# Side-chain replacements in a minibinder for a Verrucomicrobiota amino acid transport protein

The target is an amino acid transport protein from Verrucomicrobiota, possibly one domain of it: MFNGYTILAGFVFGTIGWGAFSYGRKLELWKPIAIGLALMIYPYFFSNPWLLWGVGVALLVTLWFHHGE

The starting design is a minibinder of 84 residues: SEHERLRAQLAEFLYSAVDIHAAINRAILDDVKADVVRKARERGPEGAEKVRLDSATVSIAEEINEFQTKMMYAQVDEFIEAQQ

Structure prediction before any mutation:
Amino acid sequence: MFNGYTILAGFVFGTIGWGAFSYGRKLELWKPIAIGLALMIYPYFFSNPWLLWGVGVALLVTLWFHHGE
Amino acid sequence: SEHERLRAQLAEFLYSAVDIHAAINRAILDDVKADVVRKARERGPEGAEKVRLDSATVSIAEEINEFQTKMMYAQVDEFIEAQQ
């Protein structure tokens, strides 16, 4: 059911999500907070590895464009 | 056998990695909690809504951390069992 790619993705995106959450919280920016929380939880709702990585990459791109807000 | 030894080493490594990840996240969460309290004192009554929102996001993050840790253990358990 789970494989190394899903475990690795959860660790990578989860860690980035905690960073984004902390970043947004300290700068009082709601978009990084929301994106960070999404990154932390979304891996556990998707079993498809390339959906998992695709959604994670999309969230990171969104974070990059909105991290100042 | 060699397979059981390797499986045990992999299990120890993966469980340790989950423990370390959870510990790092807890440390970040504790820092965020301290920051929320400090800002609440600085904002005073006018900032009450923002303090409430900050507290809610911390509570959600705590729940996610506990859920994430449980799910990571379950993922590792299933992955290790599949290596038999």

The target site is largely helical. It offers a hydrophobic surface that includes Phe2, Phe11, Trp18, Phe21, Leu37, Met40, Ile41 and Tyr44, and a charged patch formed by Arg25, Lys26 and Glu28. The binder's first helix runs past the target's Phe11 and Trp18 to the charged patch, while its second extends from that patch to the target's Tyr44 and Phe2.

All structures and binding outcomes described here are computed, not measured. Each variant is made from and compared with the current lead, the best design so far, which is initially the starting design.

## Variant 1: isoleucine 64 to threonine

With this replacement, predicted affinity is essentially unchanged. Threonine, on the binder's second helix, touches the same target residues as isoleucine: Leu37, Met40 and Ile41. Both side chains branch at the beta carbon, which may let the smaller one fill a similar role. The replacement is not retained.

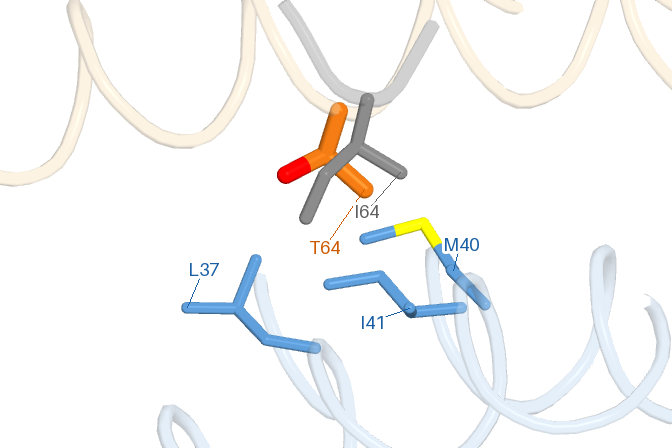
Isoleucine 64 to threonine beside the target's Leu37, Met40 and Ile41, with the old side chain gray, the new one orange and target residues blue. Dashes in these pictures mark polar contacts in a single prediction; a bond that most other predictions lack is treated as absent in the text.

## Variant 2: aspartate 35 to asparagine and methionine 71 to glutamate

This variant scores below the current lead. The model cannot place it reliably, so only the old contacts offer clues. Asparagine lacks the charge with which Asp35 pairs with the target's Arg25, and glutamate puts a charge where Met71 lies against the target's Tyr44. Either could be costly, and neither is kept.

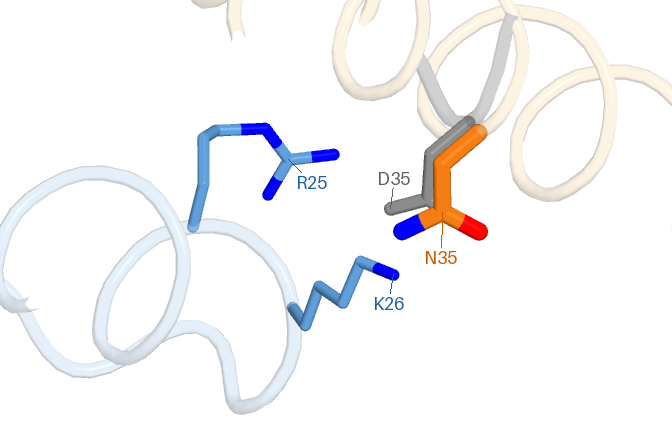
Aspartate 35 to asparagine, overlaid on the earlier design's pose, with the target's Arg25 and Lys26.

## Variant 3: alanine 61 to isoleucine and glutamine 68 to arginine

The pair makes the binder less likely to bind, by the model, and leaves its position uncertain. In the lead, Ala61 sits against the target's Trp18 and Phe21, where isoleucine may be too bulky. Gln68 hydrogen-bonds to the backbone of the target's Met40, a geometry that the longer arginine may not reproduce.

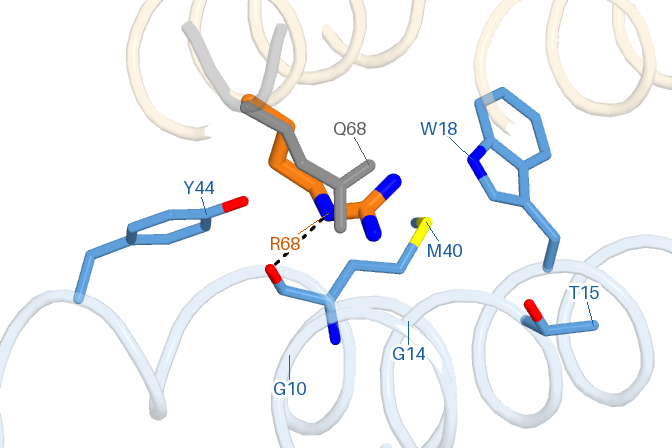
Glutamine 68 to arginine among the target's Gly10, Gly14, Thr15, Trp18, Met40 and Tyr44.

## Variant 4: valine 36 to arginine and arginine 43 to alanine

Predicted affinity decreases, and no dependable pose emerges. Val36 only grazes the target's Arg25, so an arginine here could bring like charges together. Alanine in the binder's loop also cannot make the salt bridge from Arg43 to the target's Glu28. Both replacements are set aside.

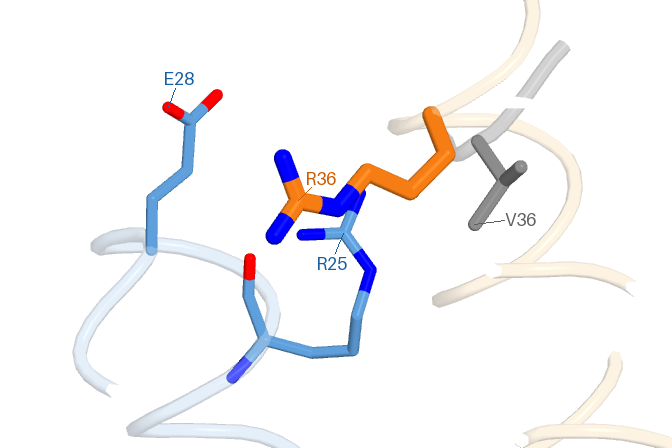
Valine 36 to arginine, superimposed on the earlier design's pose, with the target's Arg25 and Glu28.

## Variant 5: aspartate 35 to glutamate and glutamine 75 to arginine

The variant scores about level with the current lead. Glu35 fails to hold the salt bridge that aspartate makes with the target's Arg25. Arg75 gives up glutamine's contact with the target's Phe2, but stays against Tyr44 and hydrogen-bonds to the target backbone at Pro43 and Phe46. A loss and a gain may be cancelling, and the lead is unchanged.

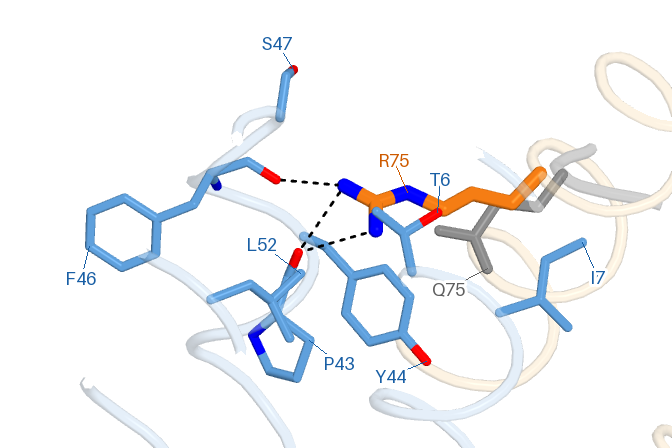
Glutamine 75 to arginine with the target's Thr6, Ile7, Pro43, Tyr44, Phe46, Ser47 and Leu52.

## Variant 6: valine 36 to isoleucine and phenylalanine 67 to lysine

Predicted affinity is lower for this pair, and the modelled arrangement is unreliable. Isoleucine adds a little bulk at the fringe of the site, whereas lysine removes the ring that Phe67 rests against the target's Tyr44. The lost ring seems the likelier cause, although the two are not tested separately.

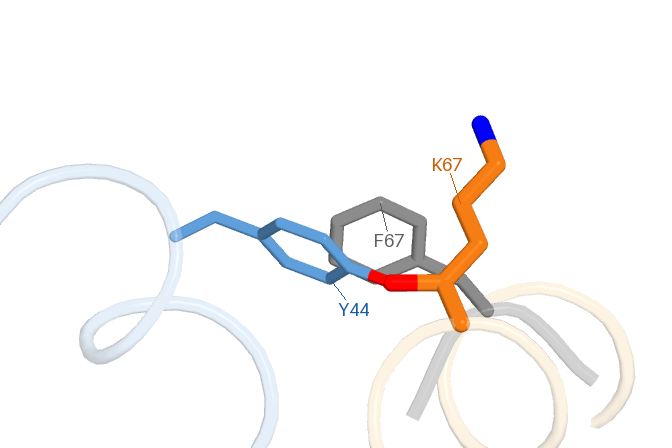
Phenylalanine 67 to lysine next to the target's Tyr44.

## Variant 7: tyrosine 15 to phenylalanine, lysine 50 to glutamate and asparagine 65 to leucine

Together these replacements score below the lead, with no well-defined complex. The binder's Tyr15 has no stable target contact to lose. Lys50, however, pairs with the target's Glu28, and reversing its charge could turn attraction into repulsion. Leucine also replaces a polar neighbour of the target's Trp18, with unknown effect.

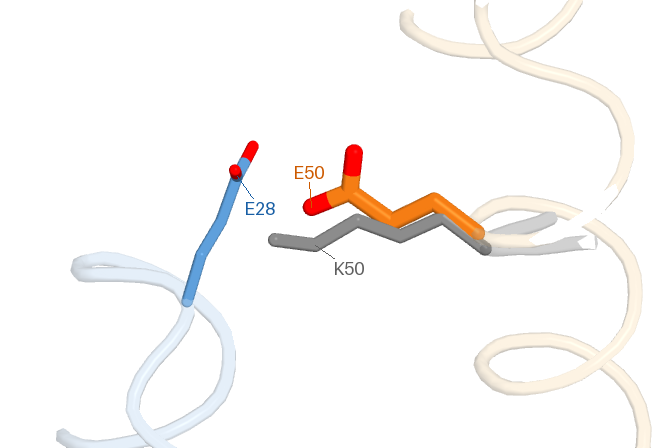
Lysine 50 to glutamate near the target's Glu28.

## Variant 8: valine 32 to leucine, aspartate 54 to tyrosine and phenylalanine 67 to arginine

By the model, this variant is less likely to bind, and its placement is in doubt. Leucine needs more room than Val32 against the target's Phe21, Ser22 and Arg25. Tyrosine cannot supply Asp54's salt bridge to that arginine, and Arg67 puts a charge in place of the ring beside the target's Tyr44. Any of these could contribute.

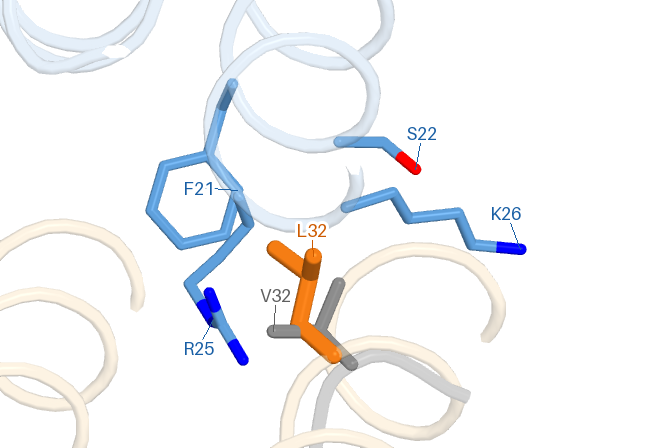
Valine 32 to leucine, laid onto the earlier design's pose, with the target's Phe21, Ser22, Arg25 and Lys26.

## Variant 9: lysine 39 to leucine, isoleucine 64 to aspartate and phenylalanine 79 to histidine

Predicted affinity falls, and the model settles on no trustworthy pose. Leucine cannot reproduce Lys39's bonds to the target's Glu28 and nearby backbone. Aspartate brings a charge to the hydrophobic patch that tolerated neutral threonine, and histidine is more polar than Phe79, which lies on the target's Ile7. The starting design remains the lead.

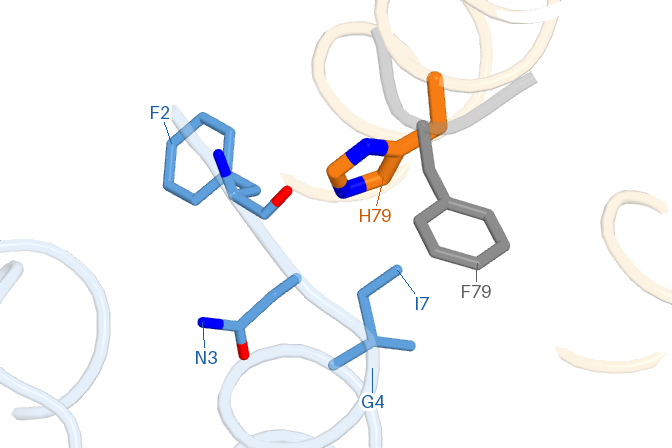
Phenylalanine 79 to histidine, overlaid on the earlier design's pose, with the target's Phe2, Asn3, Gly4 and Ile7.

## Variant 10: valine 32 to asparagine and glutamine 75 to arginine

The modelled interface improves, and this variant becomes the current lead. Where valine only packs, Asn32 hydrogen-bonds to the target's Ser22 and Arg25. Arg75 again reaches the target backbone at Pro43 and Phe46, while lying against Thr6 and Tyr44. Both new side chains appear to find polar partners, but the credit cannot be divided, since Arg75 also occurs in variant 5 without a net gain.

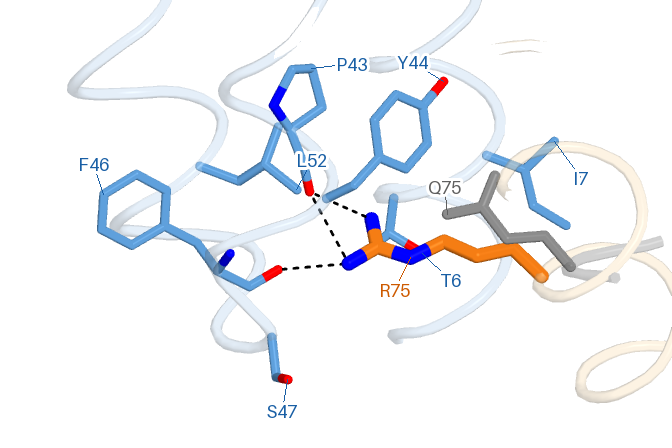
Glutamine 75 to arginine amid the target's Thr6, Ile7, Pro43, Tyr44, Phe46, Ser47 and Leu52.

## Variant 11: methionine 71 to phenylalanine and arginine 75 to leucine

With these replacements, the modelled interface deteriorates. Phe71 keeps methionine's contact with the target's Tyr44 and adds Pro43. Leu75 touches the target's Phe2 and Thr6, but leaves Tyr44 and cannot donate side-chain hydrogen bonds. The new hydrophobic contacts apparently do not make up for what is lost, so the lead keeps Met71 and Arg75.

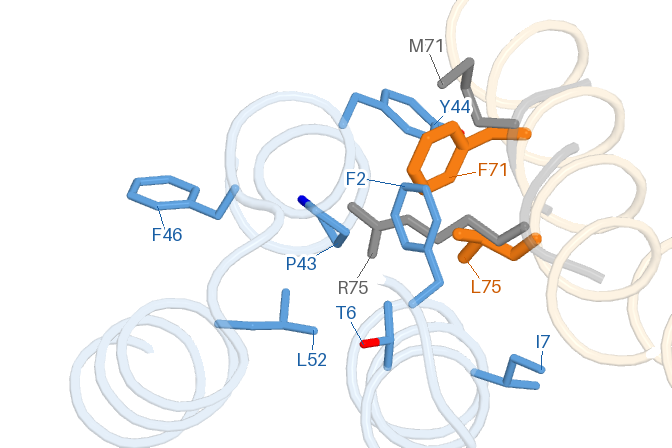
Arginine 75 to leucine and methionine 71 to phenylalanine, with the target's Phe2, Thr6, Ile7, Pro43, Tyr44, Phe46 and Leu52.

## Variant 12: glutamate 46 to glycine, serine 59 to alanine and glutamate 78 to isoleucine

Predicted affinity increases, and all three replacements are carried forward. Glu78 has no persistent target contact in the preceding lead, whereas isoleucine settles against the target's Phe2, a natural partner for a hydrophobic side chain. Binder positions 46 and 59 make no lasting target contact before or after. Ile78 offers the most direct explanation, though the others could act through the binder's fold.

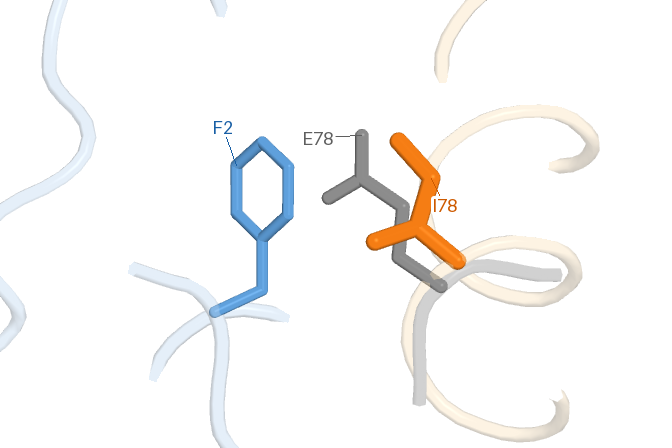
Glutamate 78 to isoleucine beside the target's Phe2.

## Variant 13: lysine 39 to arginine, aspartate 54 to asparagine and methionine 71 to tyrosine

This combination scores far below the current lead and is dropped. Arg39 preserves most of lysine's contacts, but Asn54 reduces the salt bridge with the target's Arg25 to a hydrogen bond. Tyr71 still touches the target's Tyr44, while the binder's Met72 and Arg75 lose contact with it. Weaker charge pairing and disturbed packing may both contribute.

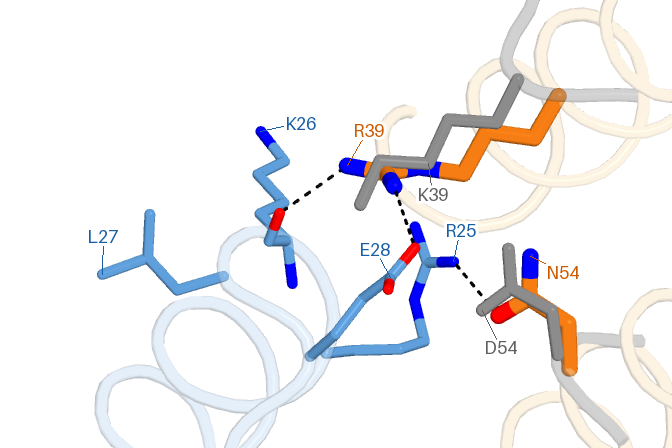
Lysine 39 to arginine and aspartate 54 to asparagine, with the target's Arg25, Lys26, Leu27 and Glu28.

## Variant 14: leucine 6 to glutamate

Predicted affinity stays about the same. Neither side chain at this position, early in the binder's first helix, engages the target, which probably explains why the added charge matters so little. Leucine is kept.

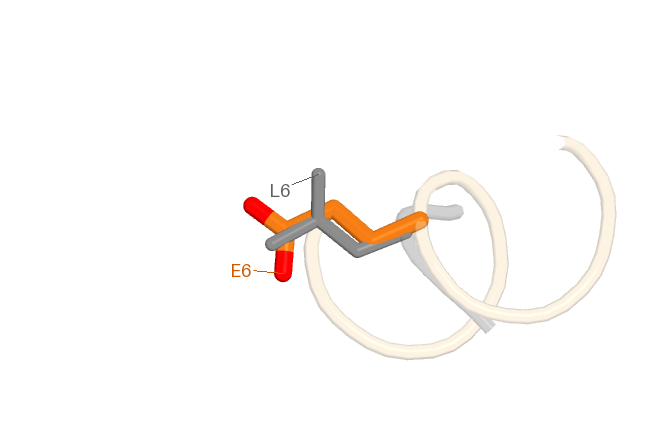
Leucine 6 to glutamate, with no target residue near enough to be drawn.

## Variant 15: asparagine 65 to histidine

The variant is more likely to bind, by the model, and becomes the current lead. Both residues lie against the target's Trp18, but histidine's ring may give the indole a broader surface to meet while remaining polar. The gain belongs to this single replacement, although the contacts alone do not explain it: none is added, and the binder's Gln68 loses touch with the target's Tyr44.

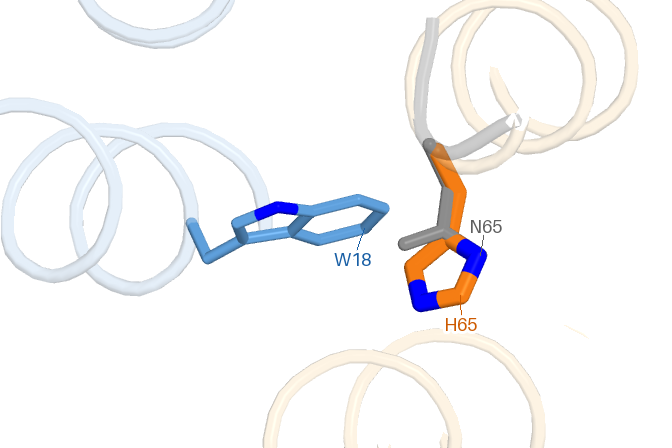
Asparagine 65 to histidine against the target's Trp18.

## Variant 16: asparagine 25 to phenylalanine

Predicted affinity decreases sharply. The binder's Phe25 keeps the contact with the target's Trp18 and adds Thr15, but polar links along the first helix disappear: His21 to the target's Thr15, Asp31 to its Lys26, and Asn32 to its Ser22. The large ring probably pushes this helix out of position, and asparagine stays.

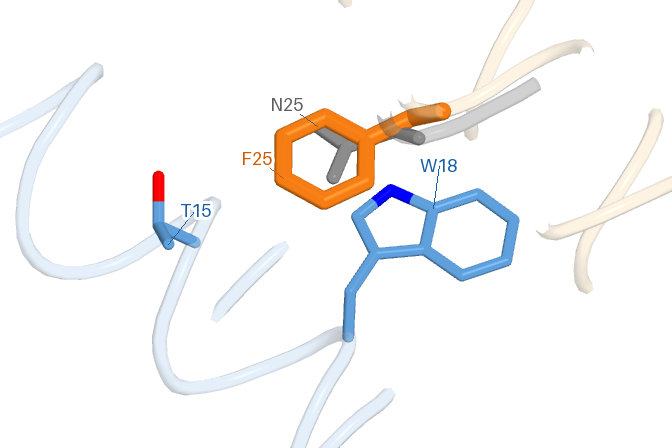
Asparagine 25 to phenylalanine with the target's Thr15 and Trp18.

## Variant 17: asparagine 32 to leucine, valine 36 to glutamine and arginine 43 to histidine

The modelled interface deteriorates markedly. Leu32 loses asparagine's hydrogen bonds and only brushes the target's Arg25, Gln36 finds no partner, and His43 gives up the salt bridge to the target's Glu28. The binder's Asp31 and Asp35 lose their salt bridges too, suggesting that the whole charged patch loosens. None of the replacements is kept.

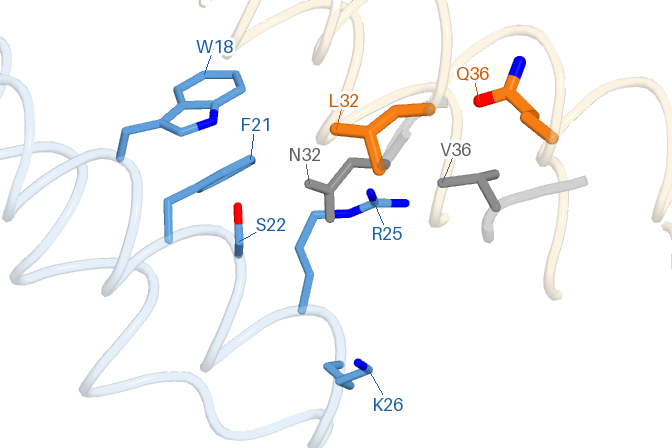
Asparagine 32 to leucine and valine 36 to glutamine, with the target's Trp18, Phe21, Ser22, Arg25 and Lys26.

## Variant 18: isoleucine 64 to methionine and arginine 75 to lysine

Predicted affinity is much lower than the lead's. Met64 holds the target's Ile41 but loses Leu37 and Met40. Lys75 retains only the target's Tyr44, and the backbone hydrogen bonds vanish. Lysine conserves the charge but lacks arginine's broad guanidinium group, which may be needed to span those backbone atoms. The loss cannot be assigned to either replacement alone.

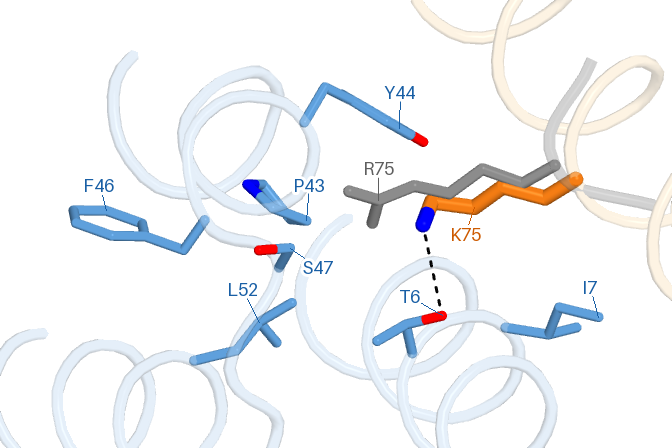
Arginine 75 to lysine with the target's Thr6, Ile7, Pro43, Tyr44, Phe46, Ser47 and Leu52.

## Variant 19: aspartate 35 to glutamate, arginine 43 to lysine and arginine 75 to lysine

By the model, this variant is far less likely to bind. Every charge is conserved, yet Glu35 loses the salt bridge to the target's Arg25, Lys43 loses the one to its Glu28, and Lys75 again misses the target backbone. Length and shape appear to matter as well as charge, and the lead stands.

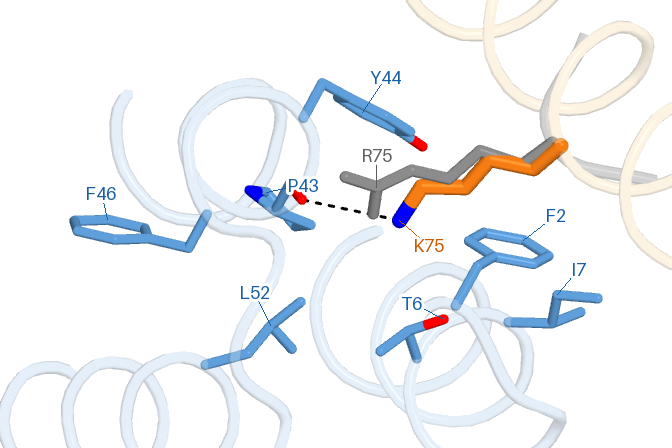
Arginine 75 to lysine with the target's Phe2, Thr6, Ile7, Pro43, Tyr44, Phe46 and Leu52.

## The resulting design

The best design overall is variant 15: SEHERLRAQLAEFLYSAVDIHAAINRAILDDNKADVVRKARERGPGGAEKVRLDSATVAIAEEIHEFQTKMMYARVDIFIEAQQ

It carries Asn32, Gly46, Ala59, His65, Arg75 and Ile78. Its predicted affinity is far higher than that of the starting design, and its interface is modelled with confidence.

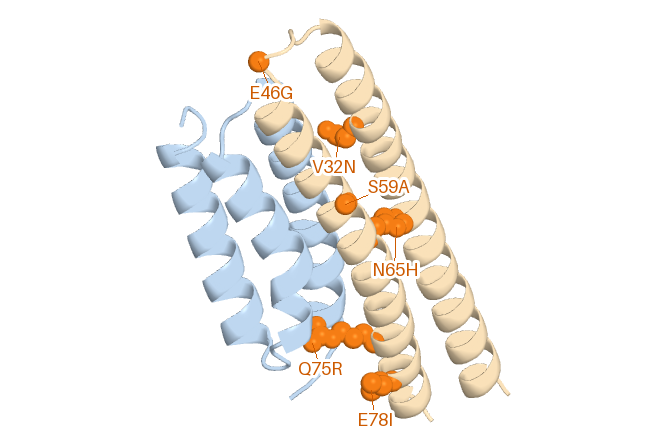
The final complex, with the target pale blue, the binder pale orange and side chains that differ from the start as orange spheres.

## What the predictions favor for this target

Around the target's Trp18, the predictions favor a close fit. Histidine at binder position 65 scores above asparagine, whereas phenylalanine at 25 scores far below asparagine. These are the clearest lessons, because each comes from a single replacement. Small Ala61 and the hydrogen-bonding Gln68 also meet this ring.

At the charged patch, the favored binder has Asn32 bonding to the target's Ser22 and Arg25, aspartates at 31, 35 and 54 facing its Lys26 and Arg25, Lys39 reaching its backbone, and Arg43 pairing with its Glu28.

Along the second helix, the predictions favor Ile64 on the target's Leu37, Met40 and Ile41, with threonine tolerated. Phe67 and Met71 cover the target's Tyr44, and Ile78 and Phe79 meet its Phe2 and Ile7. Position 75 is best served by arginine, which combines packing with hydrogen bonds to the target backbone.

The lower-scoring variants suggest avoiding extra bulk at binder positions 25 and 61, charges at 64, 67 and 71, leucine at 32, and removal of the salt bridges. Even lysine for arginine or glutamate for aspartate can break a modelled contact. Most of these cautions come from combined replacements and are correspondingly less certain.